Target, a bacterial type II toxin-antitoxin system mRNA interferase toxin of the RelE/StbE family: MDKPCEVYASKRFERQLNKLPRYIQSSIQAWVASVEEEGVRKVRLLKGYHDEPLRGKRRGERSVRLSRAYRLFYTEDEHESFLIIRILEVNKHDY

Starting nanobody (VHH), numbered sequentially along the chain: QVQLVESGGGLVQAGGSLRLSCAASGISTRPRYMAWYRQDPGKQRALVARIRNVFPPEYDDSVKGRFTISRDNAKNTVHLQMNSLKPEDTAVYYCNALPTGGSTEYWGQGTQVTVSS

Backbone model:
């Protein structure tokens, strides 16, 4: 059984949230709900999210695809019997 | 097991205030959400306010600006501050919670709020 996950937001993400397009806000809600219901490690297996570890100066972070243009960045830390998931920010891909 | 216990209901005059509290026990992690519902005789329970992780609280339109939901994460306790009460706010209020790691909601026993004119 996967460890339960507690999901938190950084101050940076909190400032971003209401400025994001509504469909991106809905995508984040769906991702958070799935993580809280099934656990991040199970949700990570869903191909559509393209959940991948970051490298270099963002090592230790992971990204999730919310749309063609938007990615969510988060960290995972283990705490006793549960995982702490911190949403760091959402970025728009620049072309 | 998970138990939700409401308190703070009662009789109050129109224009007054009440503070409802709900303490959750048997939950090892922070709930996905906690909420307050109301039930009028012969009707289904209706959402009054919900507090989720990450996102701002939700409110029914009829209570916006008058009611405030808040959560004490250290005690797994949710509160509903009810200001500027109206006779129409008279109902049984129920606490509701959805624990992390599942999809089963839990309900409290309900607390009566009566607003006299």
């Amino acid at each position: 059984m996967d460890k339960p996950c507690e999901v938190y937001a950084s101050k940076r993400f909190e400032r971003q949230l209401n400025k994001l397009p509504r469909y991106i806000q809905s995508s984040i809600q769906a991702w958070v709900a799935s993580v809280e219901e099934e656990g991040v490690r199970k949700v990570r297996l869903l191909k559509g999210y393209h959940d991948e570890p970051l490298r270099g100066k963002r090592r230790g972070e992971r990204s999730v695809r919310l749309s063609r243009a938007y990615r969510l960045f988060y960290t995972e830390d283990e705490h006793e019997s549960f995982l702490i998931i911190r949403i760091l920010e959402v970025n728009k891909h620049d072309y | 097991q998970v138990q939700l216990v409401e308190s703070g209901g009662g009789l109050v005059q129109a224009g007054g205030s009440l503070r409802l509290s709900c303490a959750a026990s048997g939950i090892s992690t922070r709930p996905r959400y906690m909420a307050w519902y109301r039930q009028d005789p012969g009707k289904q329970r209706a959402l009054v306010a919900r507090i989720r992780n990450v996102f701002p609280p939700e409110y029914d339109d009829s209570v916006k600006g008058r009611f405030t939901i808040s959560r004490d994460n250290a005690k797994n306790t949710v509160h509903l501050q009810m200001n500027s009460l109206k006779p129409e706010d008279t109902a049984v209020y129920y606490c509701n919670a959805l624990p992390t790691g599942g999809s089963t909601e839990y309900w409290g026993q309900g607390t009566q709020v009566t607003v006299s004119s």

All structures and changes in binding described here are computed predictions, not laboratory measurements.

## Step 1: F55L, T100Y, G102A

The F55L, T100Y and G102A variant scores far below the starting design, which remains the incumbent. In CDR2, the smaller leucine keeps F55's contacts with target I28 and Q29 but loses L17. In CDR3, Y100 leaves target P4 and C5 for E6 and hydrogen-bonds to E36 and the V7 backbone, while A102 makes no stable contact. Binder T29 also loses target P4 and F82, so the new bonds may come at the cost of established packing.

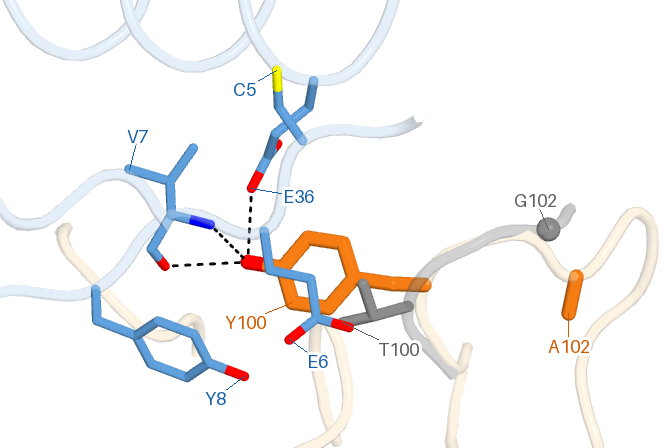
T100Y and G102A near target C5, E6, V7, Y8 and E36, with the old binder overlaid on the new pose (old side chains gray, new orange, target residues blue). The close-ups each come from a single predicted structure, whose polar contacts are dashed; the discussion ignores those that don't recur across predictions.

## Step 2: P31A, R52I, E58D

Together, P31A, R52I and E58D leave the design much less likely to bind, by the model. Beforehand, binder P31 in CDR1 and E58 in CDR2 make no stable target contact, and R52 only grazes target Q29. The variant nevertheless cannot be placed reliably on the target. Direct contacts do not explain this, although altered loop shape might.

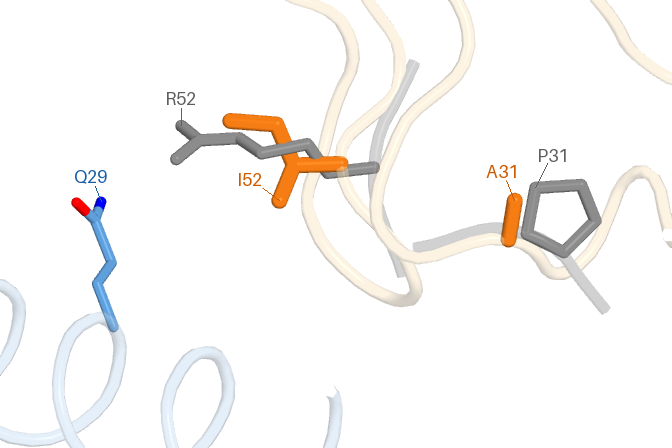
R52I and P31A with target Q29, the variant overlaid on the earlier design's pose.

## Step 3: N53L, V54I, F55N

Mutating consecutive CDR2 residues with N53L, V54I and F55N gives a design that greatly underperforms the incumbent in silico. Originally, binder N53 hydrogen-bonds to target E36, V54 sits against target V7, F13 and I87, and F55 covers target L17, I28 and Q29. The variant has no dependable binding mode. Leucine's side chain cannot hydrogen-bond and asparagine offers little nonpolar surface, so either loss could contribute.

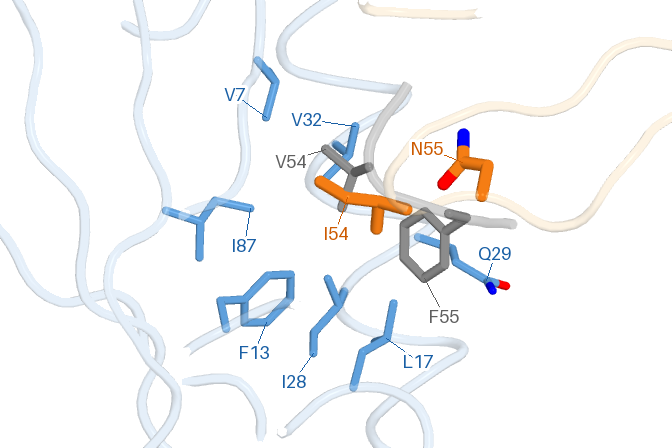
V54I and F55N among target V7, F13, L17, I28, Q29, V32 and I87.

## Step 4: G102R

With G102R in CDR3, the design scores about level with the incumbent, and the mutation is not kept. Glycine lies at the edge of target E36 and E37, whereas arginine only brushes E37, and binder T100 loses target C5. The added positive charge forms no salt bridge despite its acidic neighbors.

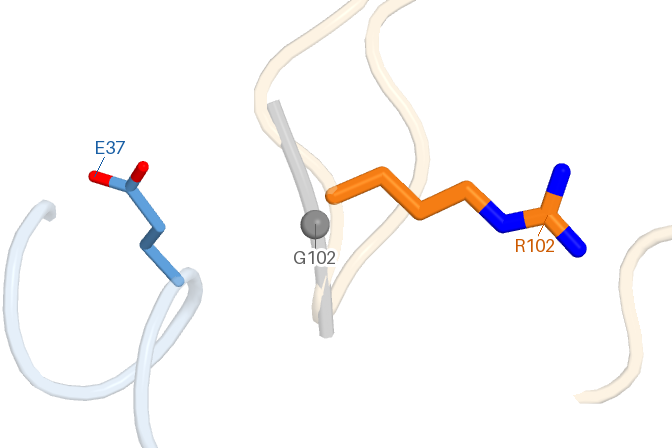
G102R beside target E37.

## Step 5: F55H

F55H alone scores far below the incumbent. Phenylalanine lies against target L17, I28 and Q29, but with histidine the binder's position becomes uncertain. Histidine retains a ring yet is smaller and more polar, which suggests that this patch favors a large hydrophobic side chain.

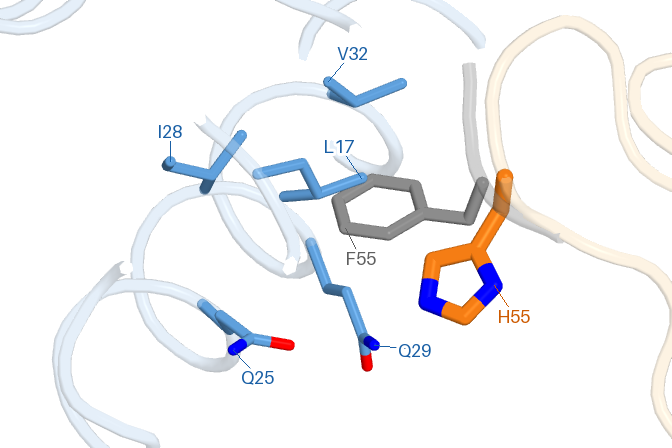
F55H with target L17, Q25, I28, Q29 and V32, the variant overlaid on the earlier design's pose.

## Step 6: R52S

The CDR2 mutation R52S underperforms the incumbent in silico. Serine gives up arginine's marginal contact with target Q29. Although neighboring residues gain some packing, binder R30 and N53 lose their hydrogen bonds to the target's V7 backbone and E36, respectively, and binder V54 loses target I87. Position 52 may therefore influence how the loops sit.

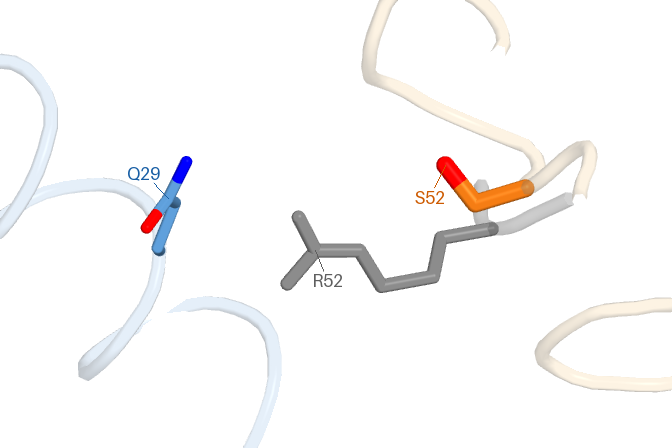
R52S beside target Q29.

## Step 7: T29G, R32Q, F55R

A variant carrying T29G, R32Q and F55R is far less likely to bind, by the model, and has no reliable placement. In CDR1, glycine removes the side chain that meets target P4, E6 and F82, and glutamine removes the charge that pairs with target E36. R55 brings a charge to the largely nonpolar patch around target L17 and I28. Each is a plausible liability, but their effects are not separated.

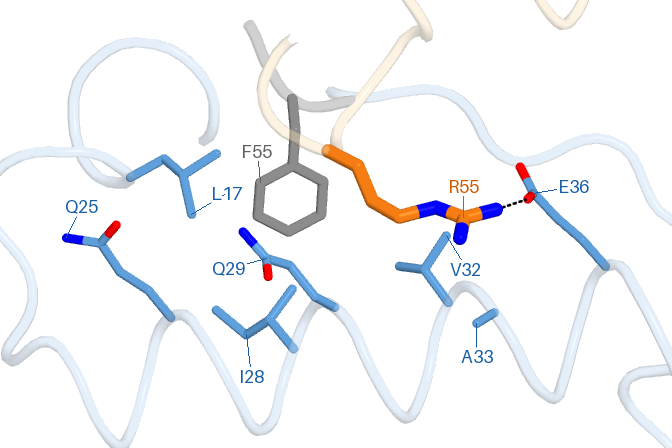
F55R with target L17, Q25, I28, Q29, V32, A33 and E36.

## Step 8: G101H

G101H, in CDR3, scores below the incumbent. Histidine preserves glycine's main-chain hydrogen bond to the target E36 backbone and adds contact with target P4. However, binder R32 loses its packing against target E37, and binder T100 loses target C5. Accommodating a side chain here appears to disturb the surroundings.

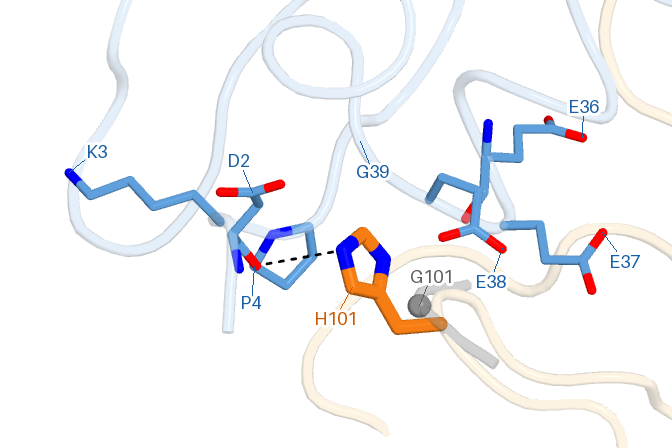
G101H near target D2, K3, P4 and E36 through G39.

## Step 9: R32W, R52T, F55H

The combination of R32W, R52T and F55H underperforms in silico by a wide margin, with no well-defined complex. Tryptophan cannot reproduce R32's salt bridge to target E36, and threonine shortens the side chain that skims target Q29. F55H causes a large drop by itself in step 5, so this result says little about the other mutations.

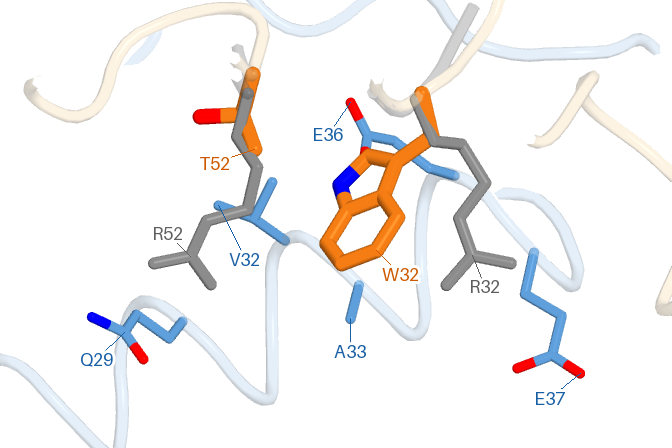
R32W and R52T with target Q29, V32, A33, E36 and E37, the variant overlaid on the earlier design's pose.

## Step 10: T29R, Y33S, R52Q

The combination of T29R, Y33S and R52Q outperforms the starting design in silico and becomes the incumbent. Binder R29 gives up threonine's contact with target P4 but keeps E6 and F82, now forming a salt bridge with E6. Binder Q52 turns a glancing contact with target Q29 into a hydrogen bond, while position 33 makes no stable contact before or after.

Elsewhere, binder F55 gains target Q25 and binder G102 forms a backbone hydrogen bond with target E37, although binder R30 loses its backbone bond to target E6. The new charge pair and amide bond partner plausibly account for the gain, but no mutation is tested alone.

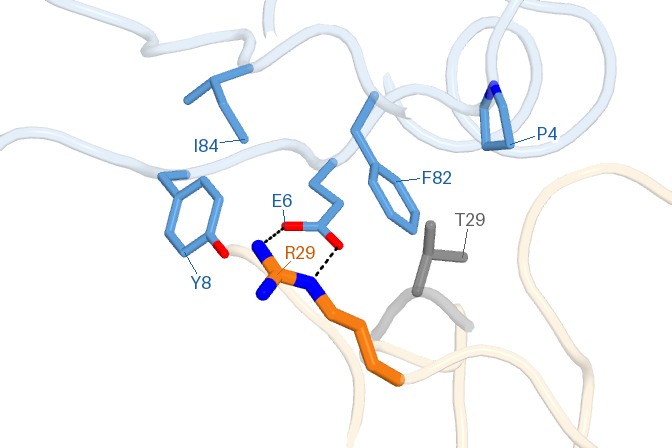
T29R with target P4, E6, Y8, F82 and I84.

## Step 11: R32P

R32P scores far below the new incumbent. There, the CDR1 arginine lies along target E36 and E37, with its salt bridge now directed to E37. The proline variant cannot be positioned with confidence. Proline removes both reach and charge and also constrains the backbone, any of which may matter.

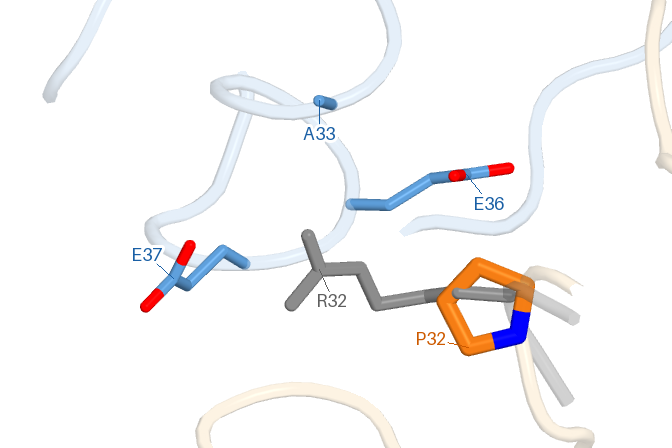
R32P near target A33, E36 and E37.

## Step 12: T100H

Introducing T100H into CDR3 makes the design less likely to bind, by the model. Threonine rests against target P4, whereas histidine moves to target E36 and E37 and hydrogen-bonds to the latter. Binder R29 shifts toward target P4 and E36, losing F82 and its salt bridge to E6. As with tyrosine in step 1, a bulky ring here may displace CDR1.

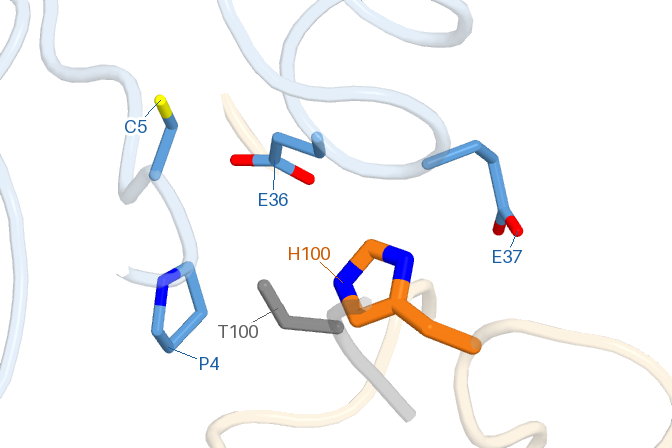
T100H with target P4, C5, E36 and E37.

## Step 13: G102S

G102S scores above the incumbent and is carried forward. Glycine's backbone hydrogen bond with target E37 gives way to only faint contact between serine and target E36 and E37. The contacts do not explain the improvement, though a small polar side chain might reduce the flexibility of CDR3.

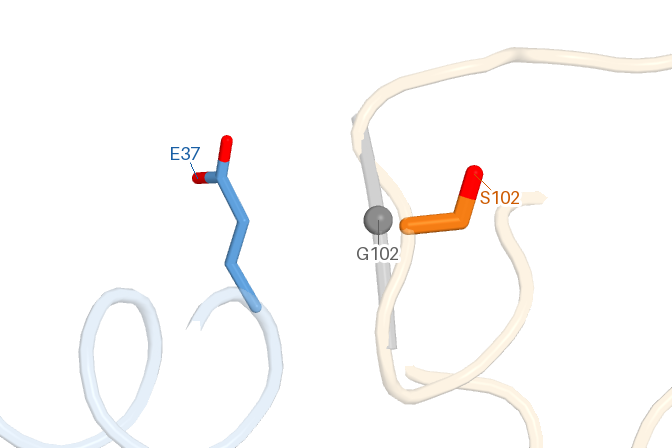
G102S beside target E37.

## Step 14: N53T, G101E, S103I

With N53T, G101E and S103I, the design heavily underperforms the incumbent in silico. Binder T53 still hydrogen-bonds to target E36 and adds packing against it and V7. In CDR3, however, E101 loses the backbone bond to target E36, and I103 loses serine's contact with target E37. Binder R29 also leaves target E6 and F82. Repulsion between E101 and the target's glutamates is one possible contributor.

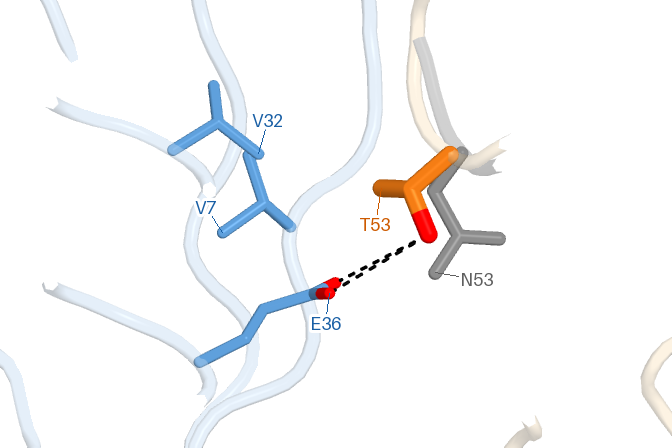
N53T with target V7, V32 and E36.

## Step 15: S103F

The single CDR3 mutation S103F scores below the incumbent. Serine and phenylalanine both lie against target E37, so the contacts offer no clear cause. A large hydrophobic ring may suit this acidic edge less well than a small hydroxyl group.

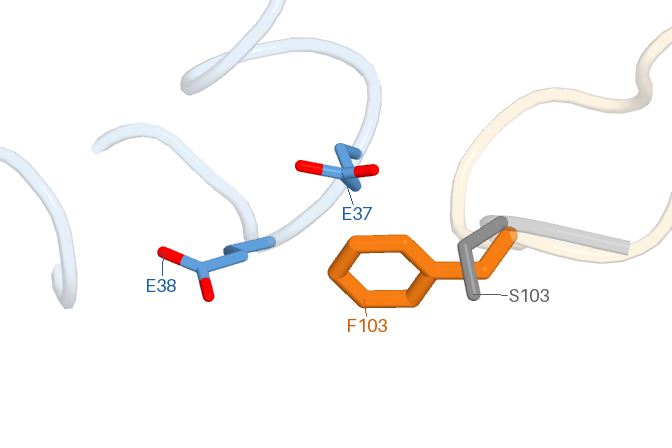
S103F near target E37 and E38.

## Step 16: E58D

E58D leaves the design about as likely to bind as the incumbent, by the model, and is not retained. The shorter aspartate keeps the charge but loses a fleeting contact with target Q29, which seems to contribute little. This also hints that the drop in step 2 owes more to the other mutations, although the background differs.

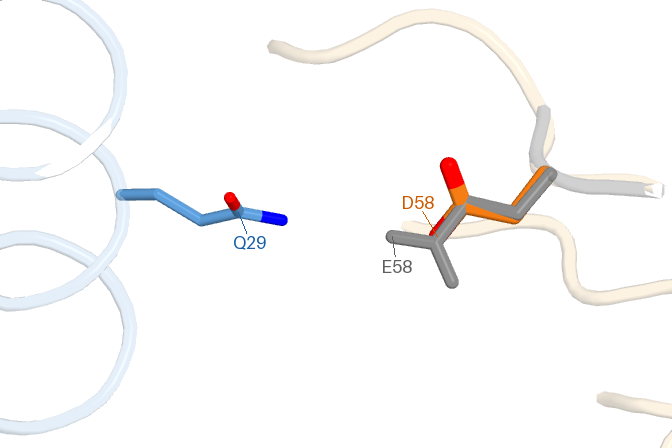
E58D with target Q29.

## Step 17: N53V, G101S, S102R

Applied jointly, N53V, G101S and S102R score far below the incumbent. Binder V53 touches target E36 but cannot keep asparagine's hydrogen bond, and S101 trades the backbone bond with target E36 for bonds to E37. Binder R102 reaches beyond serine's light contacts to form a salt bridge with target E38, while binder R29 again leaves target E6 and F82. The new polar contacts apparently fail to compensate for those lost.

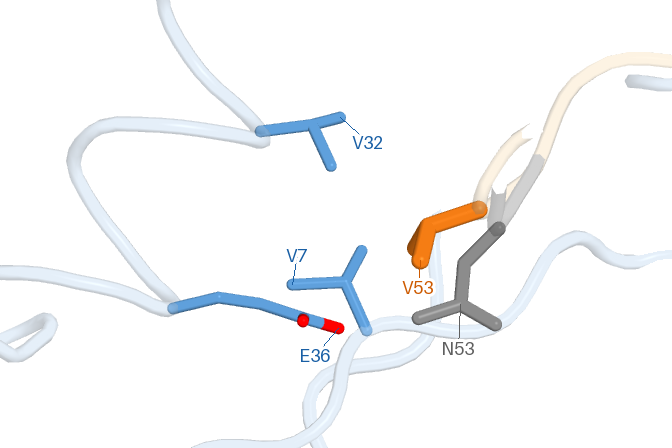
N53V with target V7, V32 and E36.

## Step 18: G101R

On its own, G101R sharply underperforms the incumbent in silico. Arginine contacts target E37 and hydrogen-bonds to its backbone, replacing glycine's bond to target E36. Binder R30 gains a salt bridge to target E36, but binder R29 loses its own to target E6, and binder R32 loses its packing against E36. Even a complementary charge at position 101 seems to pull the interface out of register.

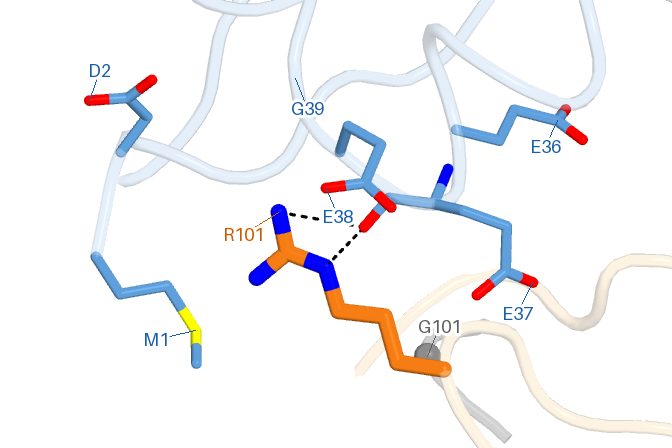
G101R near target M1, D2 and E36 through G39, with the old binder overlaid on the new pose.

## Final design and target preferences

The best design is the incumbent from step 13, which carries T29R, Y33S, R52Q and G102S. It scores far above the starting nanobody, and its interface is predicted with confidence.

Final sequence: QVQLVESGGGLVQAGGSLRLSCAASGISRRPRSMAWYRQDPGKQRALVARIQNVFPPEYDDSVKGRFTISRDNAKNTVHLQMNSLKPEDTAVYYCNALPTGSSTEYWGQGTQVTVSS

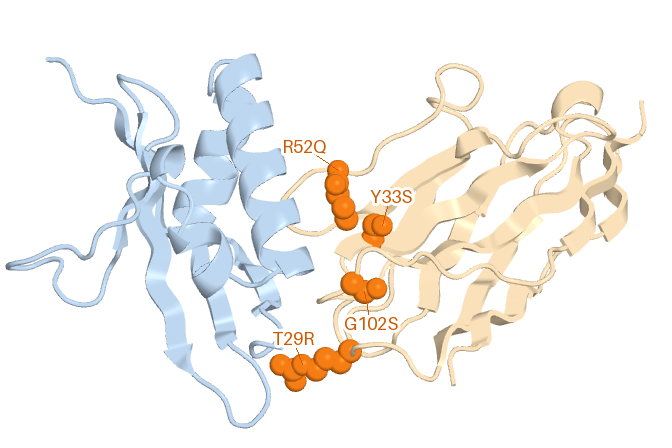
The whole final complex, with the target pale blue, the binder pale orange and side chains that differ from the start as orange spheres.

The predictions favor a hydrophobic CDR2 tip flanked by polar contacts. Binder V54 sits against target V7, F13, V32 and I87, and binder F55 covers target L17, Q25, I28 and Q29. Every variant lacking this phenylalanine scores far lower, although only histidine is tested alone. Beside the tip, the amides of binder Q52 and N53 hydrogen-bond to target Q29 and E36, respectively.

In CDR1, the modelled interface favors long, basic side chains. Binder R29 pairs with target E6, binder R32 pairs with target E37, and binder R30 lies along the target strand from E6 to Y8. CDR3 does best with small residues: threonine at 100 against target P4, glycine at 101 bonded to the target E36 backbone, and serines at 102 and 103 near target E37.

The predictions argue against polar replacements for binder F55, proline at 32, serine at 52, and bulky side chains at 100, 101 or 103. They also give no reward for extra bonds to the target's E36 to E38 stretch when these come with the loss of the salt bridge between binder R29 and target E6.